Interviewer: How does a binder grip a surface where charged side chains, which favor water, lie beside hydrophobic ones and exposed backbone? That is the problem on the nucleoside triphosphatase YtkD from Bacillales.

The target sequence is: MKQFLDDHGKKVELAFSKNAFAEEARHVLVLCQYDGNWLLTKHKKRGLEFPGGKREAGETIEDAARREAFEETGAAFDQLEHIAEYKVTEEKGSFVKAVFWGRVKNMEKSDSYFETNGPVLVDGDLLHLRFGPEYSFIMKDQVVQECIKYIQQQQKE

The starting nanobody, numbered sequentially rather than by an antibody scheme, is: QWQLVESGGGLVQAGGSLRLSCTASGFTLSTYAVGWYRQTAGNEREWVAFISQGGSTNYADSVKGRFTISRDNAKNTVYLQMNSLKPEDTAVYYCAASRPVGGVIDLDKRYWGQGTPVTVSS

Backbone model:
């Protein structure tokens, strides 16, 4: 269990396991890799970020991860693993996000990527690039750093 | 008149080798990231191999250890050396090029070749 504060001073608790908290995850964050590189989407308002969003009624959390990634990037996965959960504690309560690691098999081009302008592939070191002005505040968070490092550690094996 | 042209496809027996070429004309490929993709009938294009603008390479799990992507900037060409070919490698192979901006590639704005068919017989 790792604990830290986000950029707004909210408490964040991160665990590299599924079902880490009493609350069910309501949101997903999908760390996608395609062409052996990180795959992001161009959110129309927030900028470059990993796909994600809220779980809809009747979905499992994995269904939400697959749907959000497909809607925002067109990605279909070879492998999709629930690698982590994190809890954000706010003034009015807390919520849990599930973190998935997805290896993309193929991408379907779409006429609409909903809230995004579609997929981009990172050509370089995302741990450093994510601080650029093009990137969403989400990408600048310690959660994203910890999850990227975790995945890179797993890939060294 | 910007073009990418794949070549080197054909019919080969299982266990054999082919070298595919992706040659650019009308632009300089050295500042582009290049990927190889393949497509079978009724399916979406599948990523095979990638070479970054900086020369880093990555491969799909299904081809690791058998395929090698390389770049020859003097010939304005990217190669895919395919060894130990299997019937499952039968597909039309495409290259795609994109110039990174701010360290990212817009996957919807890539230049594509027309494809080169590869058939691996058992």
């Amino acid at each position: 269990m790792k604990q830290f504060l986000d950029d707004h001073g909210k408490k964040v608790e991160l665990a590299f396991s599924k079902n880490a908290f009493a609350e069910e995850a309501r949101h997903v964050l999908v760390l996608c890799q395609y062409d052996g590189n990180w795959l992001l989407t161009k959110h129309k308002k927030r900028g470059l970020e990993f796909p994600g969003g809220k779980r809809e009624a009747g979905e499992t959390i994995e269904d939400a991860a697959r749907r959000e990634a497909f809607e925002e990037t067109g990605a279909a996965f070879d492998q999709l693993e629930h690698i982590a959960e994190y809890k954000v504690t706010e003034e009015k309560g807390s919520f849990v996000k599930a973190v998935f690691w997805g290896r993309v098999k193929n991408m379907e081009k779409s006429d609409s990527y909903f809230e995004t302008n579609g997929p981009v592939l990172v050509d370089g070191d995302l741990l450093h690039l994510r601080f650029g002005p093009e990137y969403s505040f989400i990408m600048k968070d310690q959660v994203v750093q910890e999850c990227i490092k975790y995945i890179q550690q797993q890939q060294k094996e | 008149q910007w073009q990418l042209v794949e070549s080197g496809g054909g019919l080969v027996q299982a266990g054999g080798s082919l070298r595919l070429s992706c040659t650019a004309s009308g632009f300089t490929l050295s500042t582009y990231a290049v990927g190889w993709y393949r497509q079978t009938a009724g399916n979406e294009r599948e990523w095979v191999a990638f070479i970054s603008q900086g020369g880093s390479t990555n491969y799909a799990d299904s081809v690791k250890g058998r395929f090698t992507i390389s770049r020859d900037n003097a010939k304005n060409t990217v190669y895919l050396q395919m060894n130990s070919l299997k019937p499952e490698d039968t597909a039309v192979y495409y290259c795609a090029a994109s110039r990174p901006v701010g360290g990212v590639i817009d996957l919807d704005k890539r230049y594509w070749g027309q494809g080169t068919p590869v058939t691996v017989s058992s």

Designer: Its framework and second binding loop, CDR2, meet the target around Asp35. Its third loop, CDR3, forms backbone hydrogen bonds with target Leu121 and Asp123. All structures and binding effects here are computed, so experiments might show something different.

Interviewer: In the first trial, what is the net effect of D108Y?

Designer: A large predicted gain in binding. In CDR3, Asp108 only grazes target Lys109 and Tyr113, whereas tyrosine rests against target Lys109 and Pro119. Its ring probably suits their hydrocarbon portions. Although binder Asp106 loses a salt bridge to target Lys42, this variant becomes the working design.

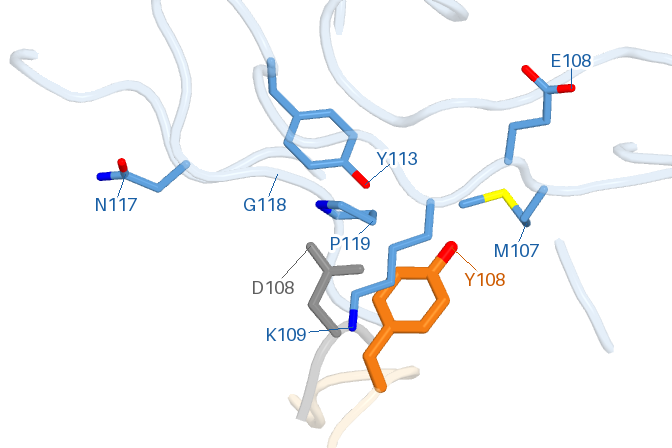
D108Y near target Lys109, Tyr113 and Pro119, with the old side chain gray, the new one orange and target residues blue. The close-ups each come from a single predicted structure, whose polar contacts are dashed; the text follows the consensus of the predictions, so the two can differ.

Interviewer: Does the binder attach better after G103I?

Designer: No, it is predicted to attach far less well. Gly103 in CDR3 makes a backbone hydrogen bond with target Asp123, and with isoleucine no reliable bound structure emerges. A bulky, branched side chain may disturb that close approach.

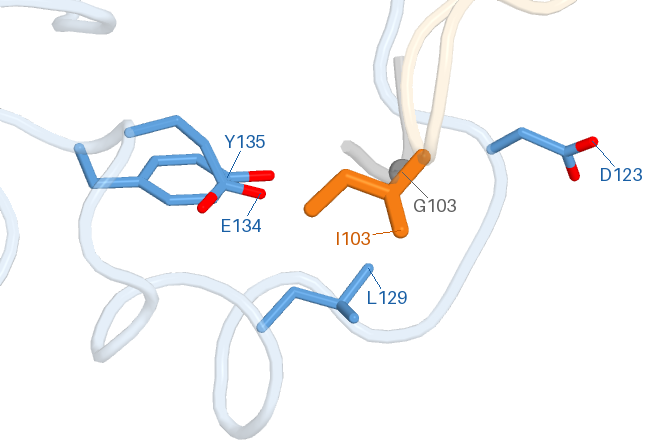
G103I beside target Asp123, Leu129, Glu134 and Tyr135.

Interviewer: How does G102H+G103S look?

Designer: Poor; modelled binding deteriorates sharply. Binder Gly102 only brushes target Glu134 and Tyr135, and the variant's contacts are uncertain. Losing both glycines may restrict the loop's shape, but neither replacement can be blamed alone.

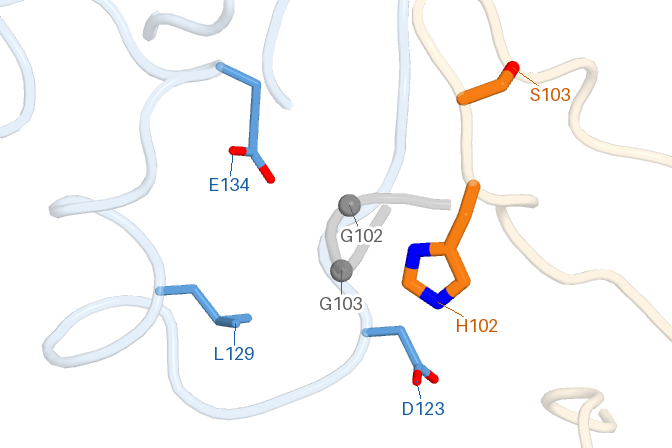
G102H+G103S laid onto the working design's pose, near target Asp123, Leu129 and Glu134.

Interviewer: Should P100N be avoided?

Designer: Yes, predicted binding drops steeply. Pro100 in CDR3 lies against target Asp123, while the asparagine variant cannot be placed reliably. Proline's compact shape may matter here.

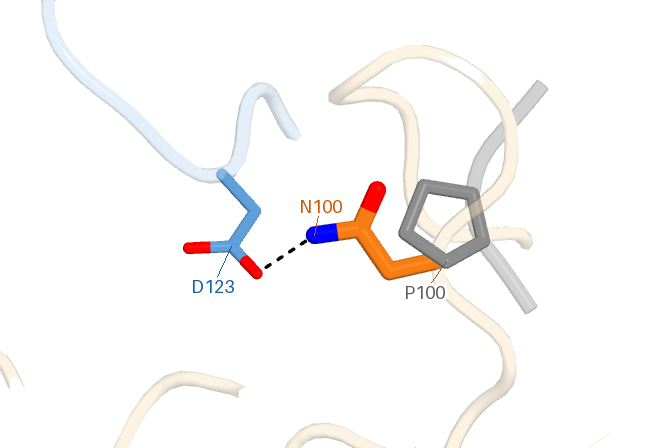
P100N beside target Asp123.

Interviewer: Does G102S+G103Y impair binding?

Designer: Yes, severely, in the prediction. With no dependable pose, the fate of the backbone bond to target Asp123 is unknown. Tyrosine's bulk, the loss of flexible glycines, or both could be responsible.

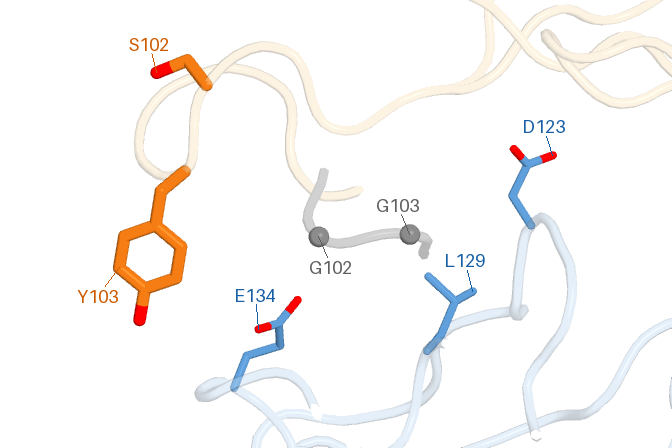
G102S+G103Y laid onto the working design's pose, near target Asp123, Leu129 and Glu134.

Interviewer: What is the net effect of G103H+I105W?

Designer: A large computed loss. Binder Ile105 nestles against target Leu121 and pairs with its backbone, so both replacements enlarge residues that bond to the target's main chain. Crowding is plausible, but there is no trustworthy structure to confirm it.

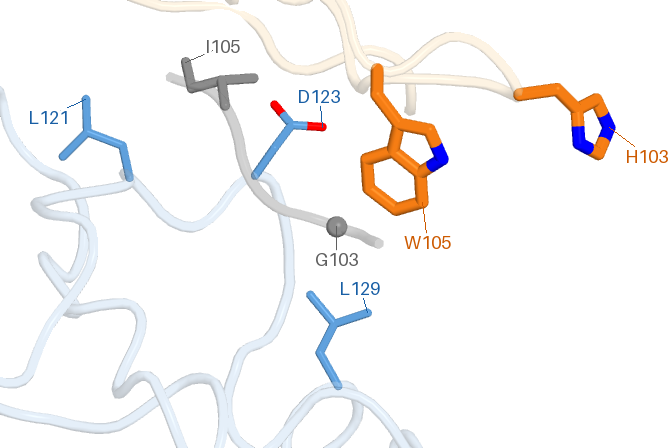
G103H+I105W laid onto the working design's pose, near target Leu121, Asp123 and Leu129.

Interviewer: Does the binder attach better with P100R?

Designer: No, it is expected to attach far less well. Arginine could in principle pair with target Asp123, which the proline touches, yet no convincing complex results. Opposite charge alone seems insufficient.

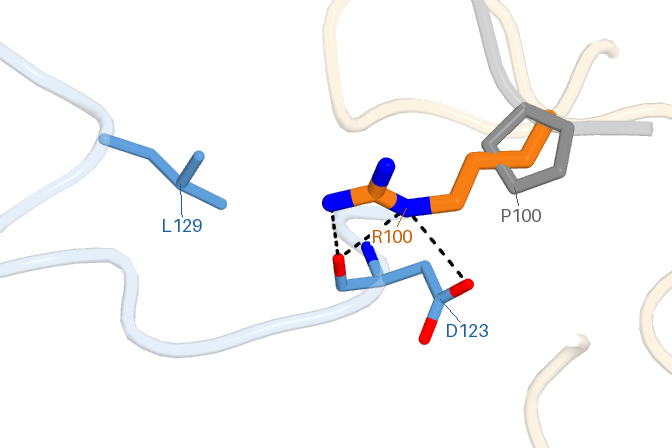
P100R near target Asp123 and Leu129.

Interviewer: How does Y108R look?

Designer: Poor; predicted binding falls a long way. Arginine keeps the contact with target Pro119, trades target Lys109 for Tyr113, and hydrogen bonds to the backbone of target Asn117. Binder Leu107 gains a backbone bond to target Pro119 but loses its packing against target Met107. The new bonds apparently cannot make up for the fit that tyrosine provides.

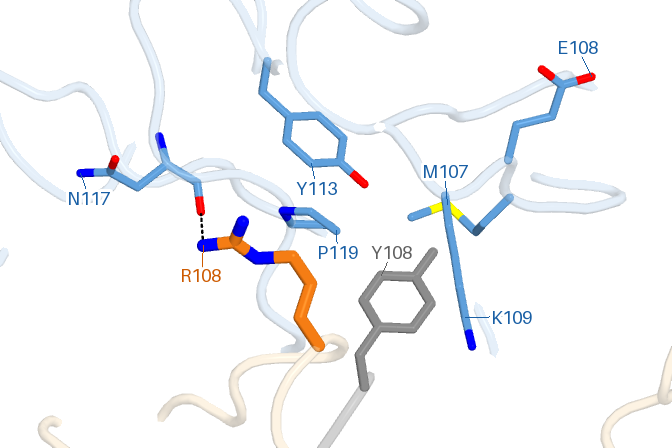
Y108R among target Met107, Lys109, Tyr113, Asn117 and Pro119.

Interviewer: Should G103L+Y108F be avoided?

Designer: Yes, computed binding drops heavily, leaving no reliable pose. Phenylalanine retains the ring that meets target Lys109 and Pro119, so suspicion falls on leucine near target Asp123, by analogy with G103I. The pair cannot tell us whether tyrosine's hydroxyl matters.

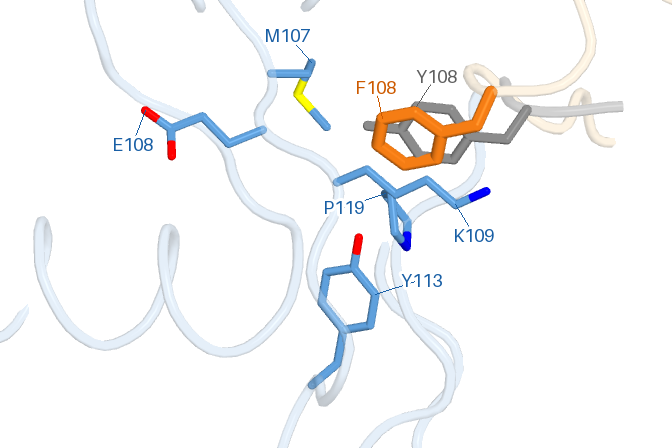
Y108F near target Lys109, Tyr113 and Pro119.

Interviewer: Does Q53T impair binding?

Designer: No, it improves predicted binding. In CDR2, Gln53 bonds to target Asp123 only through its backbone. Threonine keeps that bond, adds a side-chain hydrogen bond and packs against the same aspartate, suggesting that a short hydroxyl-bearing residue suits this spot. Elsewhere, binder Trp47 and Tyr108 gain hydrogen bonds to the target backbone, while binder Val104 and Leu107 lose some packing. Q53T joins the working design.

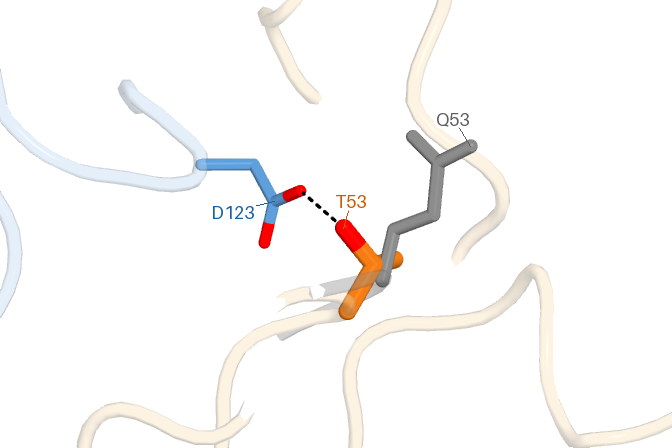
Q53T beside target Asp123.

Interviewer: What is the net effect of P100E?

Designer: A large predicted loss. Glutamate still touches target Asp123 but brings a negative charge close to it, and binder Thr53 loses its hydrogen bonds there. Repulsion probably contributes, and a new bond from binder Ser52 to that aspartate does not rescue the variant.

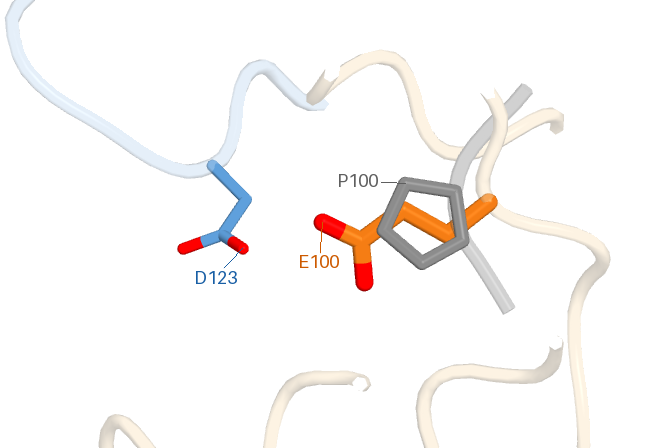
P100E beside target Asp123.

Interviewer: Does the binder attach better after P100S?

Designer: No, about as before in the model. Serine stays against target Asp123 and adds a hydrogen bond, while binder Ile105 loses contact with that residue. Since asparagine, arginine and glutamate all fare badly, small size may matter more than proline's rigidity. The working design keeps Pro100.

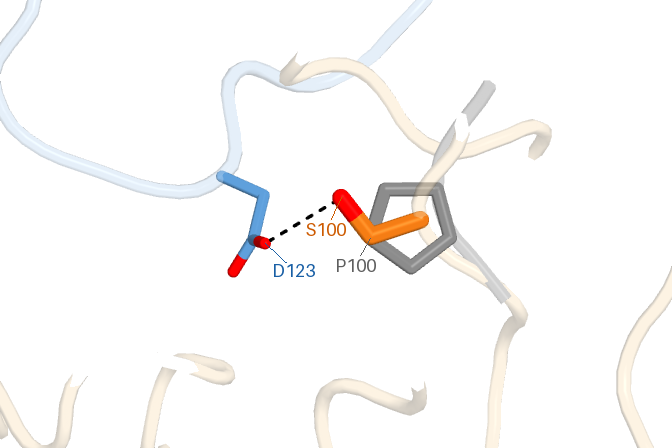
P100S beside target Asp123.

Interviewer: How does F50N+G103S look?

Designer: Promising: predicted binding improves. In CDR2, Phe50 leans on target Asn37, whereas asparagine hydrogen bonds to it and to the backbone of target Asp35. Binder Ser103 preserves the backbone bond with target Asp123, touches target Leu129 and Tyr135, and hydrogen bonds to target Glu134 and Tyr135. Some framework contacts with target Asp35 are lost.

Both replacements enter the working design, and neither can take sole credit. Serine evidently can fit at binder position 103, so the G102H+G103S result may reflect the histidine or the different surrounding sequence.

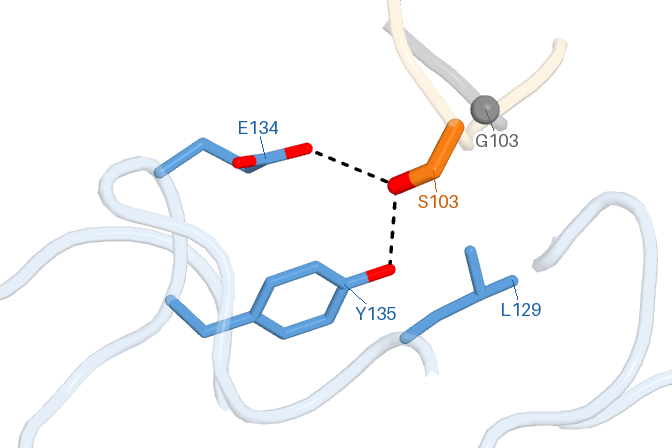
G103S near target Leu129, Glu134 and Tyr135.

Interviewer: Should N58P+Y108E be avoided?

Designer: Yes, modelled binding drops. Pro58 in CDR2 touches target Gly36 as asparagine does, and binder Glu108 keeps the contact with target Lys109 while adding a salt bridge. However, binder Tyr37 loses its hydrogen bond to target Asp35, and binder Leu107 parts from target Pro119. Those losses may outweigh the gains, though the replacements' effects cannot be separated.

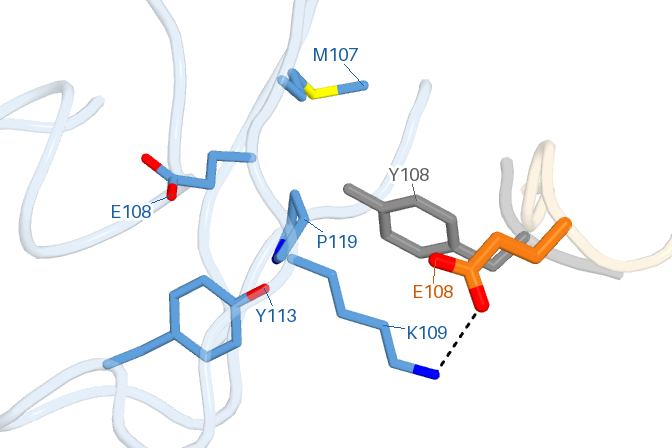
Y108E near target Lys109, Tyr113 and Pro119.

Interviewer: Does V104L impair binding?

Designer: Yes, predicted binding is badly impaired. Val104 in CDR3 sits against target Val120 and Leu121, and the leucine variant has no credible pose. Leucine is also hydrophobic, so its extra length or different branching is the likely difficulty.

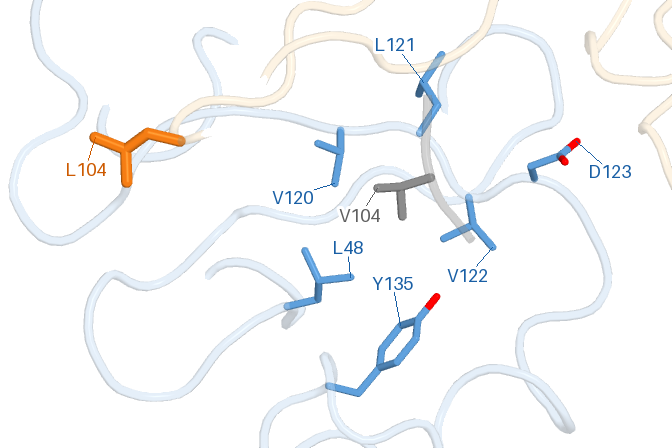
V104L laid onto the working design's pose, near target Leu48, Val120, Leu121 and Val122.

Interviewer: Which design ranks best overall?

Designer: The one carrying F50N+Q53T+G103S+D108Y. It is predicted to bind far better than the start, with a confidently modelled interface.

Its sequence is: QWQLVESGGGLVQAGGSLRLSCTASGFTLSTYAVGWYRQTAGNEREWVANISTGGSTNYADSVKGRFTISRDNAKNTVYLQMNSLKPEDTAVYYCAASRPVGSVIDLYKRYWGQGTPVTVSS

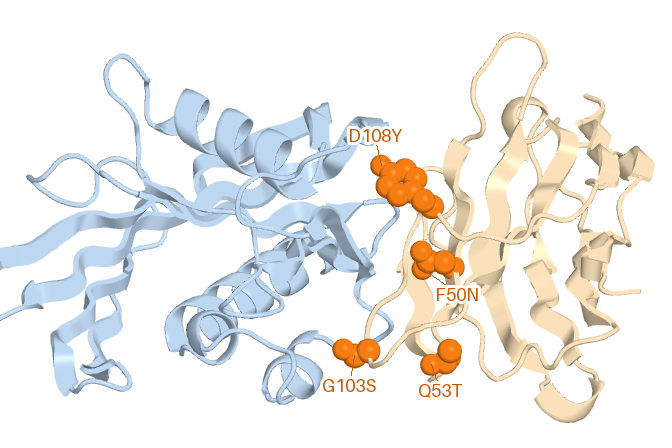
The whole final complex, with the target pale blue, the binder pale orange and side chains that differ from the start as orange spheres.

Interviewer: What does this target want from a binder?

Designer: The predictions favor a CDR3 whose residues 103 and 105 pair with the backbone of target Asp123 and Leu121. Binder Val104, Ile105 and Leu107 cover the hydrophobic target strand from Pro119 to Leu121, and binder Tyr108 rests on target Lys109.

Around that core, they favor compact side chains: threonine at binder position 53 and proline or serine at 100, facing target Asp123, plus the hydrogen-bonding combination of binder Asn50 and Ser103. In the framework, Tyr37 and Trp47 meet target Asp35, and binder Asp61 forms a salt bridge with target Arg103.

They argue against larger residues at binder position 100, leucine at 104, bulk at 103, and replacing both glycines at 102 and 103 together. Charged residues at 108 also appear less suitable than tyrosine. Extra polar bonds seem to help only where the loop's close fit survives.